An arginine, carrying a positive charge next to a patch of hydrophobic helical side chains, marked the site examined here. The target was a SUF system NifU family Fe-S cluster assembly protein from Spirochaetaceae, possibly a single domain of it, and the binder was a nanobody. All structures and binding effects described below were computed, and none was measured.

Target: MSLYKETLMKHFRDPQFKRELTNYQEMEDGVNPSCGDNITLYLNKNDNIIEEISFTGNGCAISMASADILCSIITKTTDPKAVILEFIQMITGGDITFKDDLEVLNVFKEMQNFPARRSCAILPWKTLEKVLS

Starting nanobody: QVQLQESGGGLVQAGSSLRLACAATGSTDYLESMGWYRQAPGKQRGMVAIIRANGNTKYADSVKGRFTISRDNAKNTVYLQMNSLKPEDTATYYCHARELLPGPGTADEYNYWGQGTQVTVSS

Numbering runs sequentially along each chain and follows no antibody scheme. At the start, the nanobody's CDR1 laid Tyr30 against the target's Met1, Lys5, Glu6 and Met9, while its Glu32 paired with that arginine, Arg117. CDR2 covered the target's Phe12, and Leu100 and Leu101 of CDR3 occupied the hydrophobic patch. Each round mutated the parent sequence, meaning the best nanobody so far, and was compared with it.

Round 1 changed Tyr30 to Gly and Leu101 to Phe, and the variant was expected to be a much weaker binder. It could not be placed reliably on the target. Glycine removed the ring that had covered Lys5 and Met9, a plausible cost, although Phe101 may also have contributed.

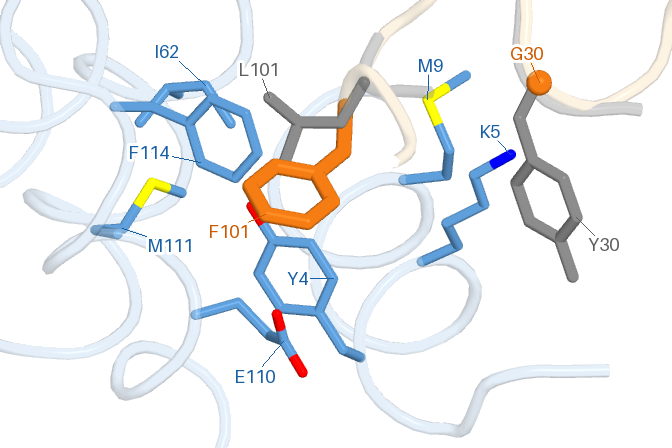
Leu101 to Phe and Tyr30 to Gly near target Lys5, Met9 and Phe114, with old side chains gray, new ones orange and target residues blue. Throughout, dashed lines are the polar contacts of just the one model drawn; the text counts only contacts that most of the models share.

Round 2 combined Tyr30 to Arg, Leu101 to Phe and Gly103 to Leu, with far weaker binding expected. Again no dependable complex emerged. Arginine may have been repelled by the target's Lys5, which Tyr30 had rested on and Gly103 had grazed.

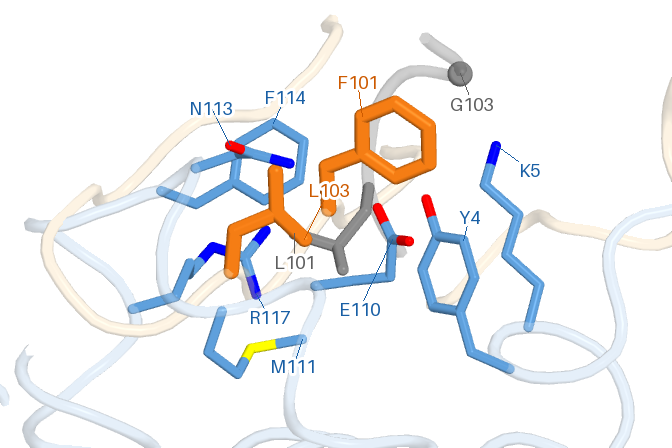
Leu101 to Phe and Gly103 to Leu, overlaid on the parent pose near target Lys5, Met111 and Phe114.

With Glu99 to Asp and Leu100 to Ile, round 3 was expected to give a stronger binder, and it became the parent sequence. Glu99 had only brushed the target's Arg117, whereas the shorter Asp99 formed a salt bridge with Lys5 and a backbone hydrogen bond to Arg117. Ile100 lost leucine's backbone bond to Arg117 and exchanged the target's Ile62 for Ala61, but kept Lys5, Leu8 and Met9. CDR2 also gained hydrogen bonds. The new charge pair probably helped, though neither mutation was tested alone.

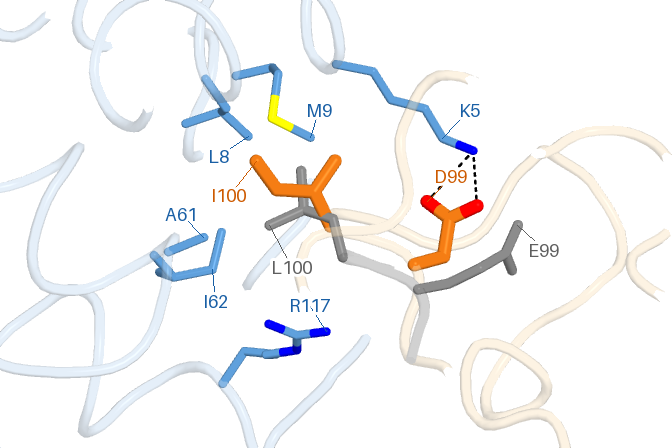
Leu100 to Ile and Glu99 to Asp among target Lys5, Leu8, Met9 and Arg117.

Round 4 made Arg52 to Phe, Asn54 to Pro and Asp99 to Glu, and left the expected binding about the same. Phe52 gave up arginine's contacts with the target's Phe12 and Gly59, and Glu99 lost the salt bridge to Lys5. New packing may have compensated, since Pro54 reached the target's Arg13 and both Glu32 and Ile100 met Phe12. The parent was retained.

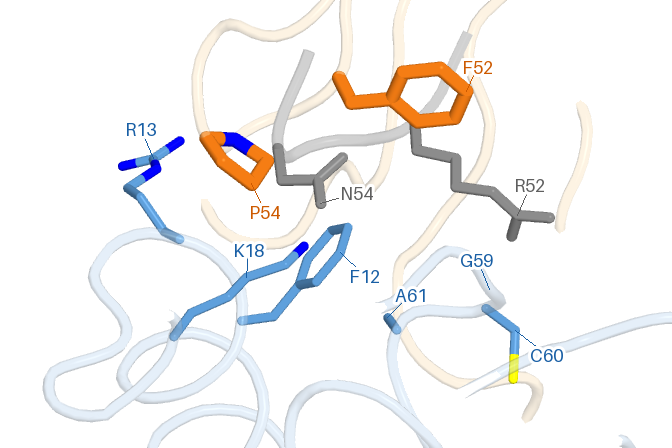
Arg52 to Phe and Asn54 to Pro around target Phe12, Arg13 and Gly59.

Tyr30 to Arg, Asn54 to Tyr and Asp99 to Arg, in round 5, were expected to make a much weaker binder. No convincing pose was found. Both arginines replaced residues touching the target's Lys5, one of them its salt-bridge partner, which suggested charge repulsion.

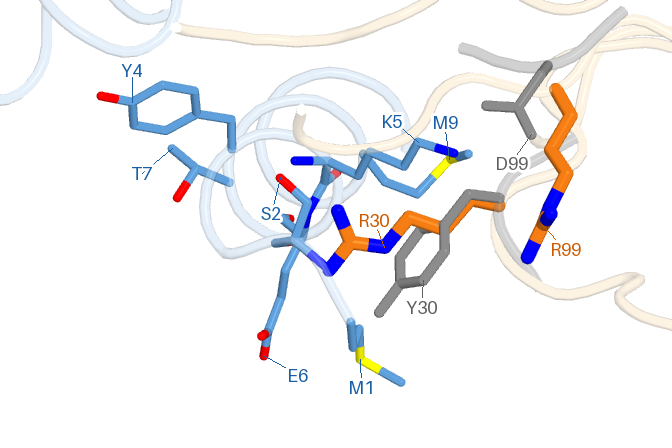
Tyr30 to Arg and Asp99 to Arg, overlaid on the parent pose near target Lys5, Glu6 and Met9.

Round 6 introduced Leu101 to Tyr and Pro102 to Ala, giving a variant expected to bind more strongly, which became the parent sequence. Tyr101 still lay against the target's Lys5, Met111 and Phe114, though without leucine's backbone bond to Lys5. Ala102 hydrogen-bonded through its backbone to Arg117, and the nanobody's Tyr110 took over proline's contact with Phe114. Removing proline may have let the loop settle differently, outweighing losses that included Glu32's salt bridge.

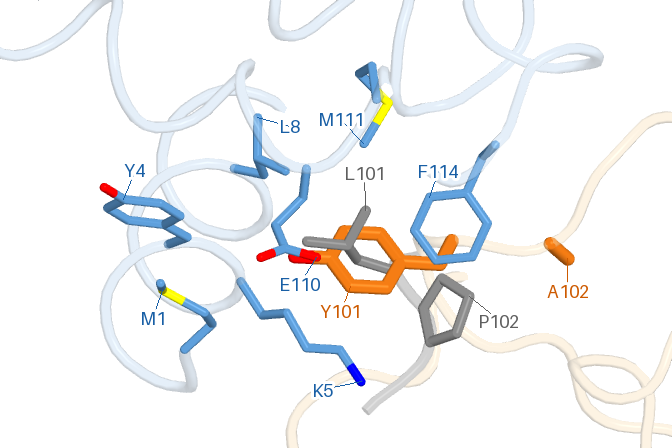
Leu101 to Tyr and Pro102 to Ala beside target Lys5, Met111 and Phe114.

In round 7, Arg52 to Trp, Lys58 to Asn and Gly105 to Ala produced what was expected to be a much stronger binder, and all three were carried forward. Trp52 lost arginine's hydrogen bond to the target's Gly59 but spanned Phe12 and Cys60, a reach that the smaller Phe52 had not shown. Positions 58 and 105 made no lasting target contact before or after, making tryptophan the likeliest, though unproven, contributor. The nanobody also regained the links from Asp29 to Arg13, Glu32 to Arg117 and Ile100 to Ile62.

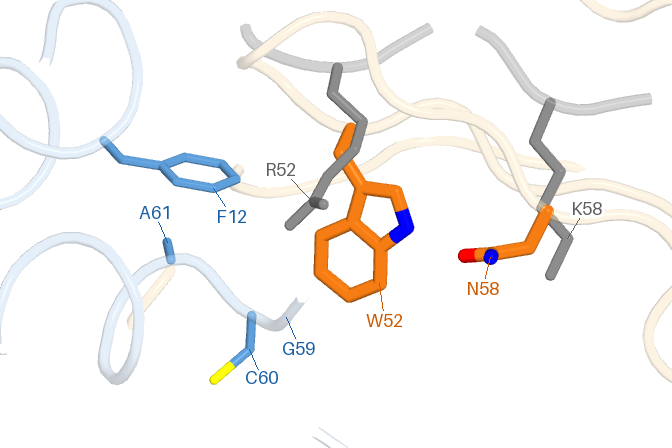
Arg52 to Trp and Lys58 to Asn, with target Phe12, Gly59 and Cys60.

Round 8 changed Asp29 to Leu, Tyr30 to Asp and Leu31 to Arg, and a far weaker binder was expected. Its placement was uncertain. In the parent, Asp29's backbone had bonded to the target's Arg13 and Leu31 had skimmed Met9. Aspartate at position 30 removed the ring and may have been repelled by the target's Glu6.

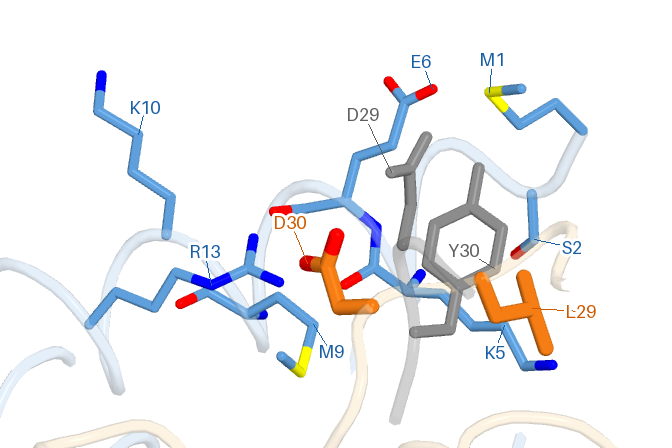
Tyr30 to Asp and Asp29 to Leu, overlaid on the parent pose near target Lys5, Glu6 and Arg13.

Glu32 to Asp and Asn56 to Gln followed in round 9, and expected binding fell sharply. Asp32 touched the target's Phe12 and Ala61 but lost both the salt bridge to Arg117 and the hydrogen bond to Ala61's backbone, presumably because it was one carbon too short. Asp29's bond to Arg13 also disappeared. Position 56 remained marginal with either side chain.

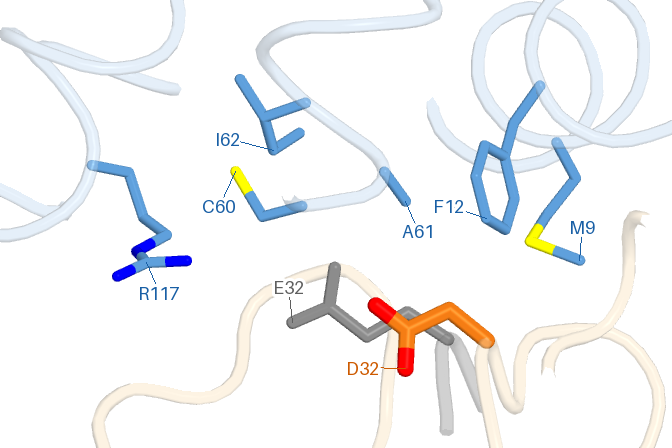
Glu32 to Asp near target Phe12, Ala61 and Arg117.

Round 10, with Ala53 to Arg and Ile100 to Thr, was expected to yield a much weaker binder. The model offered no trustworthy pose. Smaller, polar threonine probably filled the space between the target's Leu8, Met9 and Ile62 poorly, and arginine may have crowded Phe12.

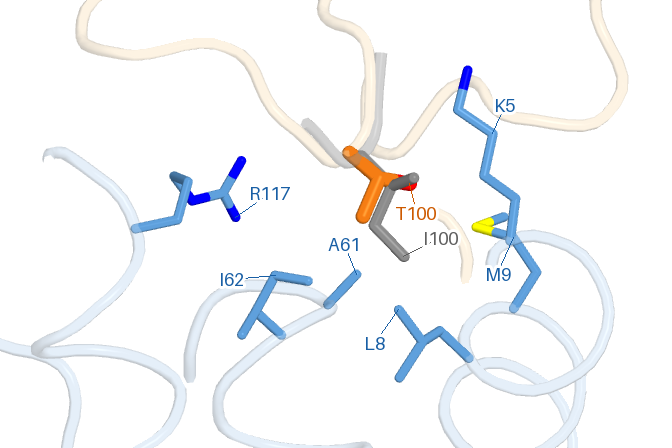
Ile100 to Thr, overlaid on the parent pose among target Leu8, Met9 and Ile62.

Leu31 to Phe and Ile100 to Glu made the round 11 variant a far weaker binder by prediction. It too lacked a reliable pose. Leu31 had been peripheral, so placing a carboxylate in isoleucine's hydrophobic surroundings seemed the likelier cause.

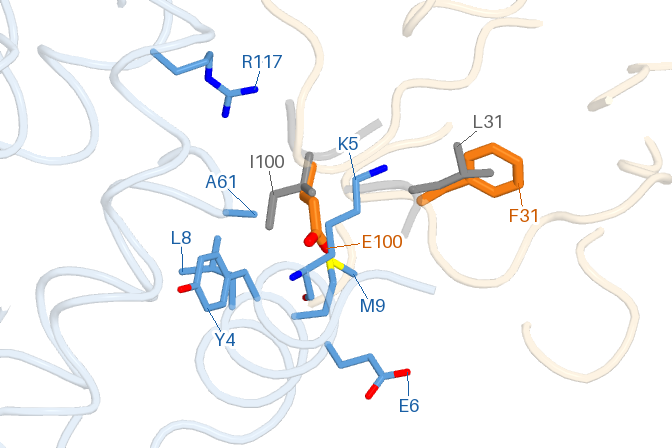
Ile100 to Glu and Leu31 to Phe, overlaid on the parent pose near target Leu8, Met9 and Ala61.

Round 12 paired Tyr30 to Trp with Arg98 to Thr, and the result was expected to bind much more weakly. Trp30 kept tyrosine's contacts with the target's Lys5 and Glu6, Thr98 removed a like charge near Arg117, and Asp99 gained a backbone bond to it. These contacts did not explain the drop.

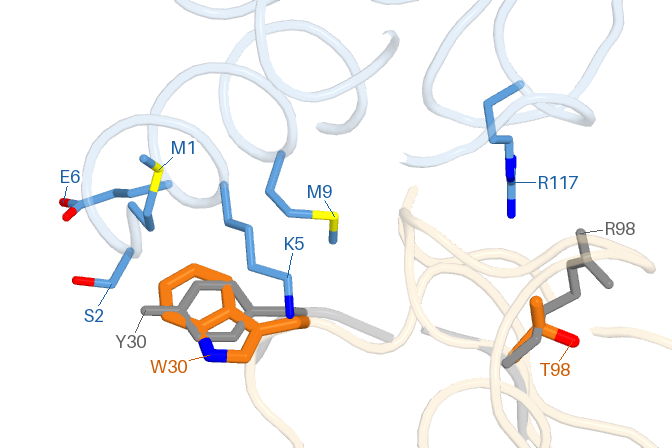
Tyr30 to Trp and Arg98 to Thr beside target Lys5, Glu6 and Arg117.

After Asn54 to Leu and Ala102 to Asp in round 13, a much weaker binder was expected. No pose was well supported. Asn54 had rested on the target's Phe12 and Ala102 had bonded to Arg117, and nearby positive charge evidently did not guarantee that an added acid would help.

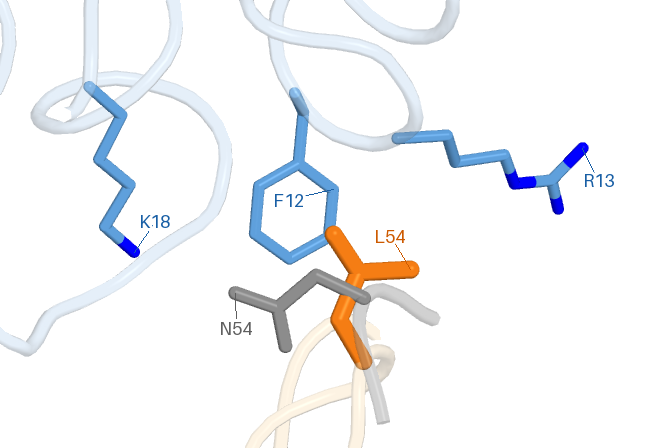
Asn54 to Leu, overlaid on the parent pose near target Phe12, Arg13 and Lys18.

Round 14 changed Tyr101 to Leu and Ala102 to Leu, for a large fall in expected binding. Leu101 kept the target's Lys5 and Phe114 but lost Glu110 and Met111, which tyrosine had reached in this parent. Leu102 leaned on Arg117 without alanine's backbone bond, and Asp29 lost its bond to Arg13. Since Leu101 had reached Met111 in earlier parents, the bulkier neighbor may have displaced the loop.

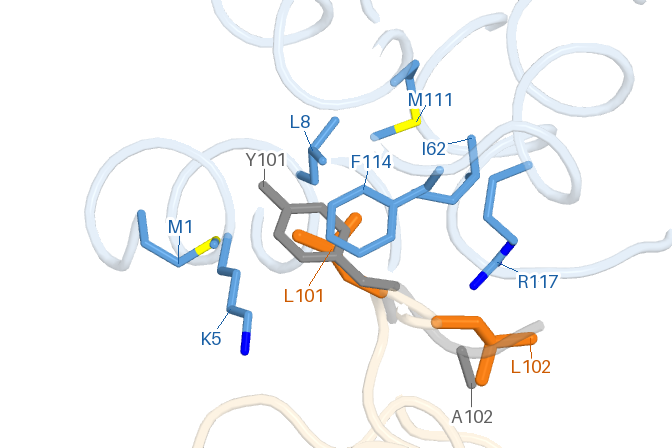
Tyr101 to Leu and Ala102 to Leu near target Lys5, Met111, Phe114 and Arg117.

Round 15 made Glu32 to Tyr and Asn54 to Phe, and this nanobody was expected to be a far weaker binder. It could not be positioned with confidence. Tyrosine could not replace glutamate's salt bridge to the target's Arg117, and Phe54 may have been too large beside Phe12.

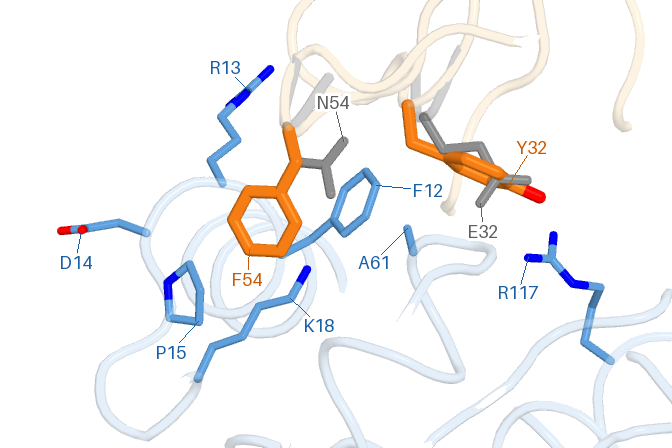
Glu32 to Tyr and Asn54 to Phe, overlaid on the parent pose near target Phe12, Ala61 and Arg117.

The best design overall came from round 7 and carried Trp52, Asn58, Asp99, Ile100, Tyr101, Ala102 and Ala105. It had a confidently modelled interface and was expected to be a much stronger binder than the starting nanobody.

Final nanobody: QVQLQESGGGLVQAGSSLRLACAATGSTDYLESMGWYRQAPGKQRGMVAIIWANGNTNYADSVKGRFTISRDNAKNTVYLQMNSLKPEDTATYYCHARDIYAGPATADEYNYWGQGTQVTVSS

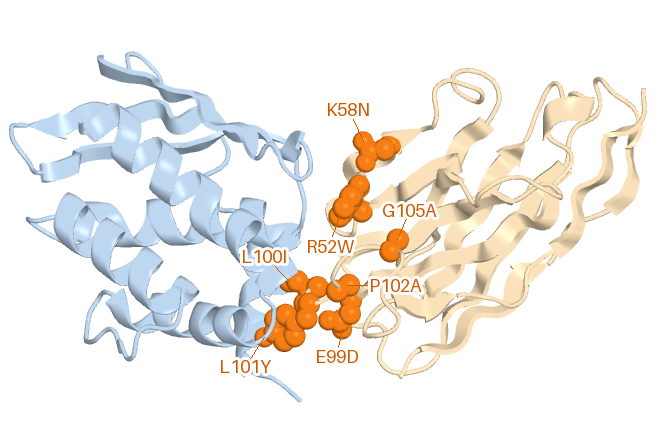
The whole final complex, with the target pale blue, the nanobody pale orange and side chains that differ from the start shown as orange spheres.

The predictions favored a binder with a hydrophobic center flanked by well-placed acids. Ile100 filled the patch at the target's Leu8, Met9 and Ile62, Glu32 was long enough to reach Arg117, and the shorter Asp99 paired with Lys5. Aromatic side chains covered the surrounding surface: Tyr30 on the target's Lys5 and Glu6, Trp52 on Phe12 and Cys60, and Tyr101 on Met111 and Phe114. Compact residues suited binder positions 53, 54 and 102. Although mutations were always tested in combination, the predictions argued against polar residues at 100, arginine near the target's Lys5, bulky groups at 53, 54 or 102, and replacing Tyr30, Glu32 or Arg98.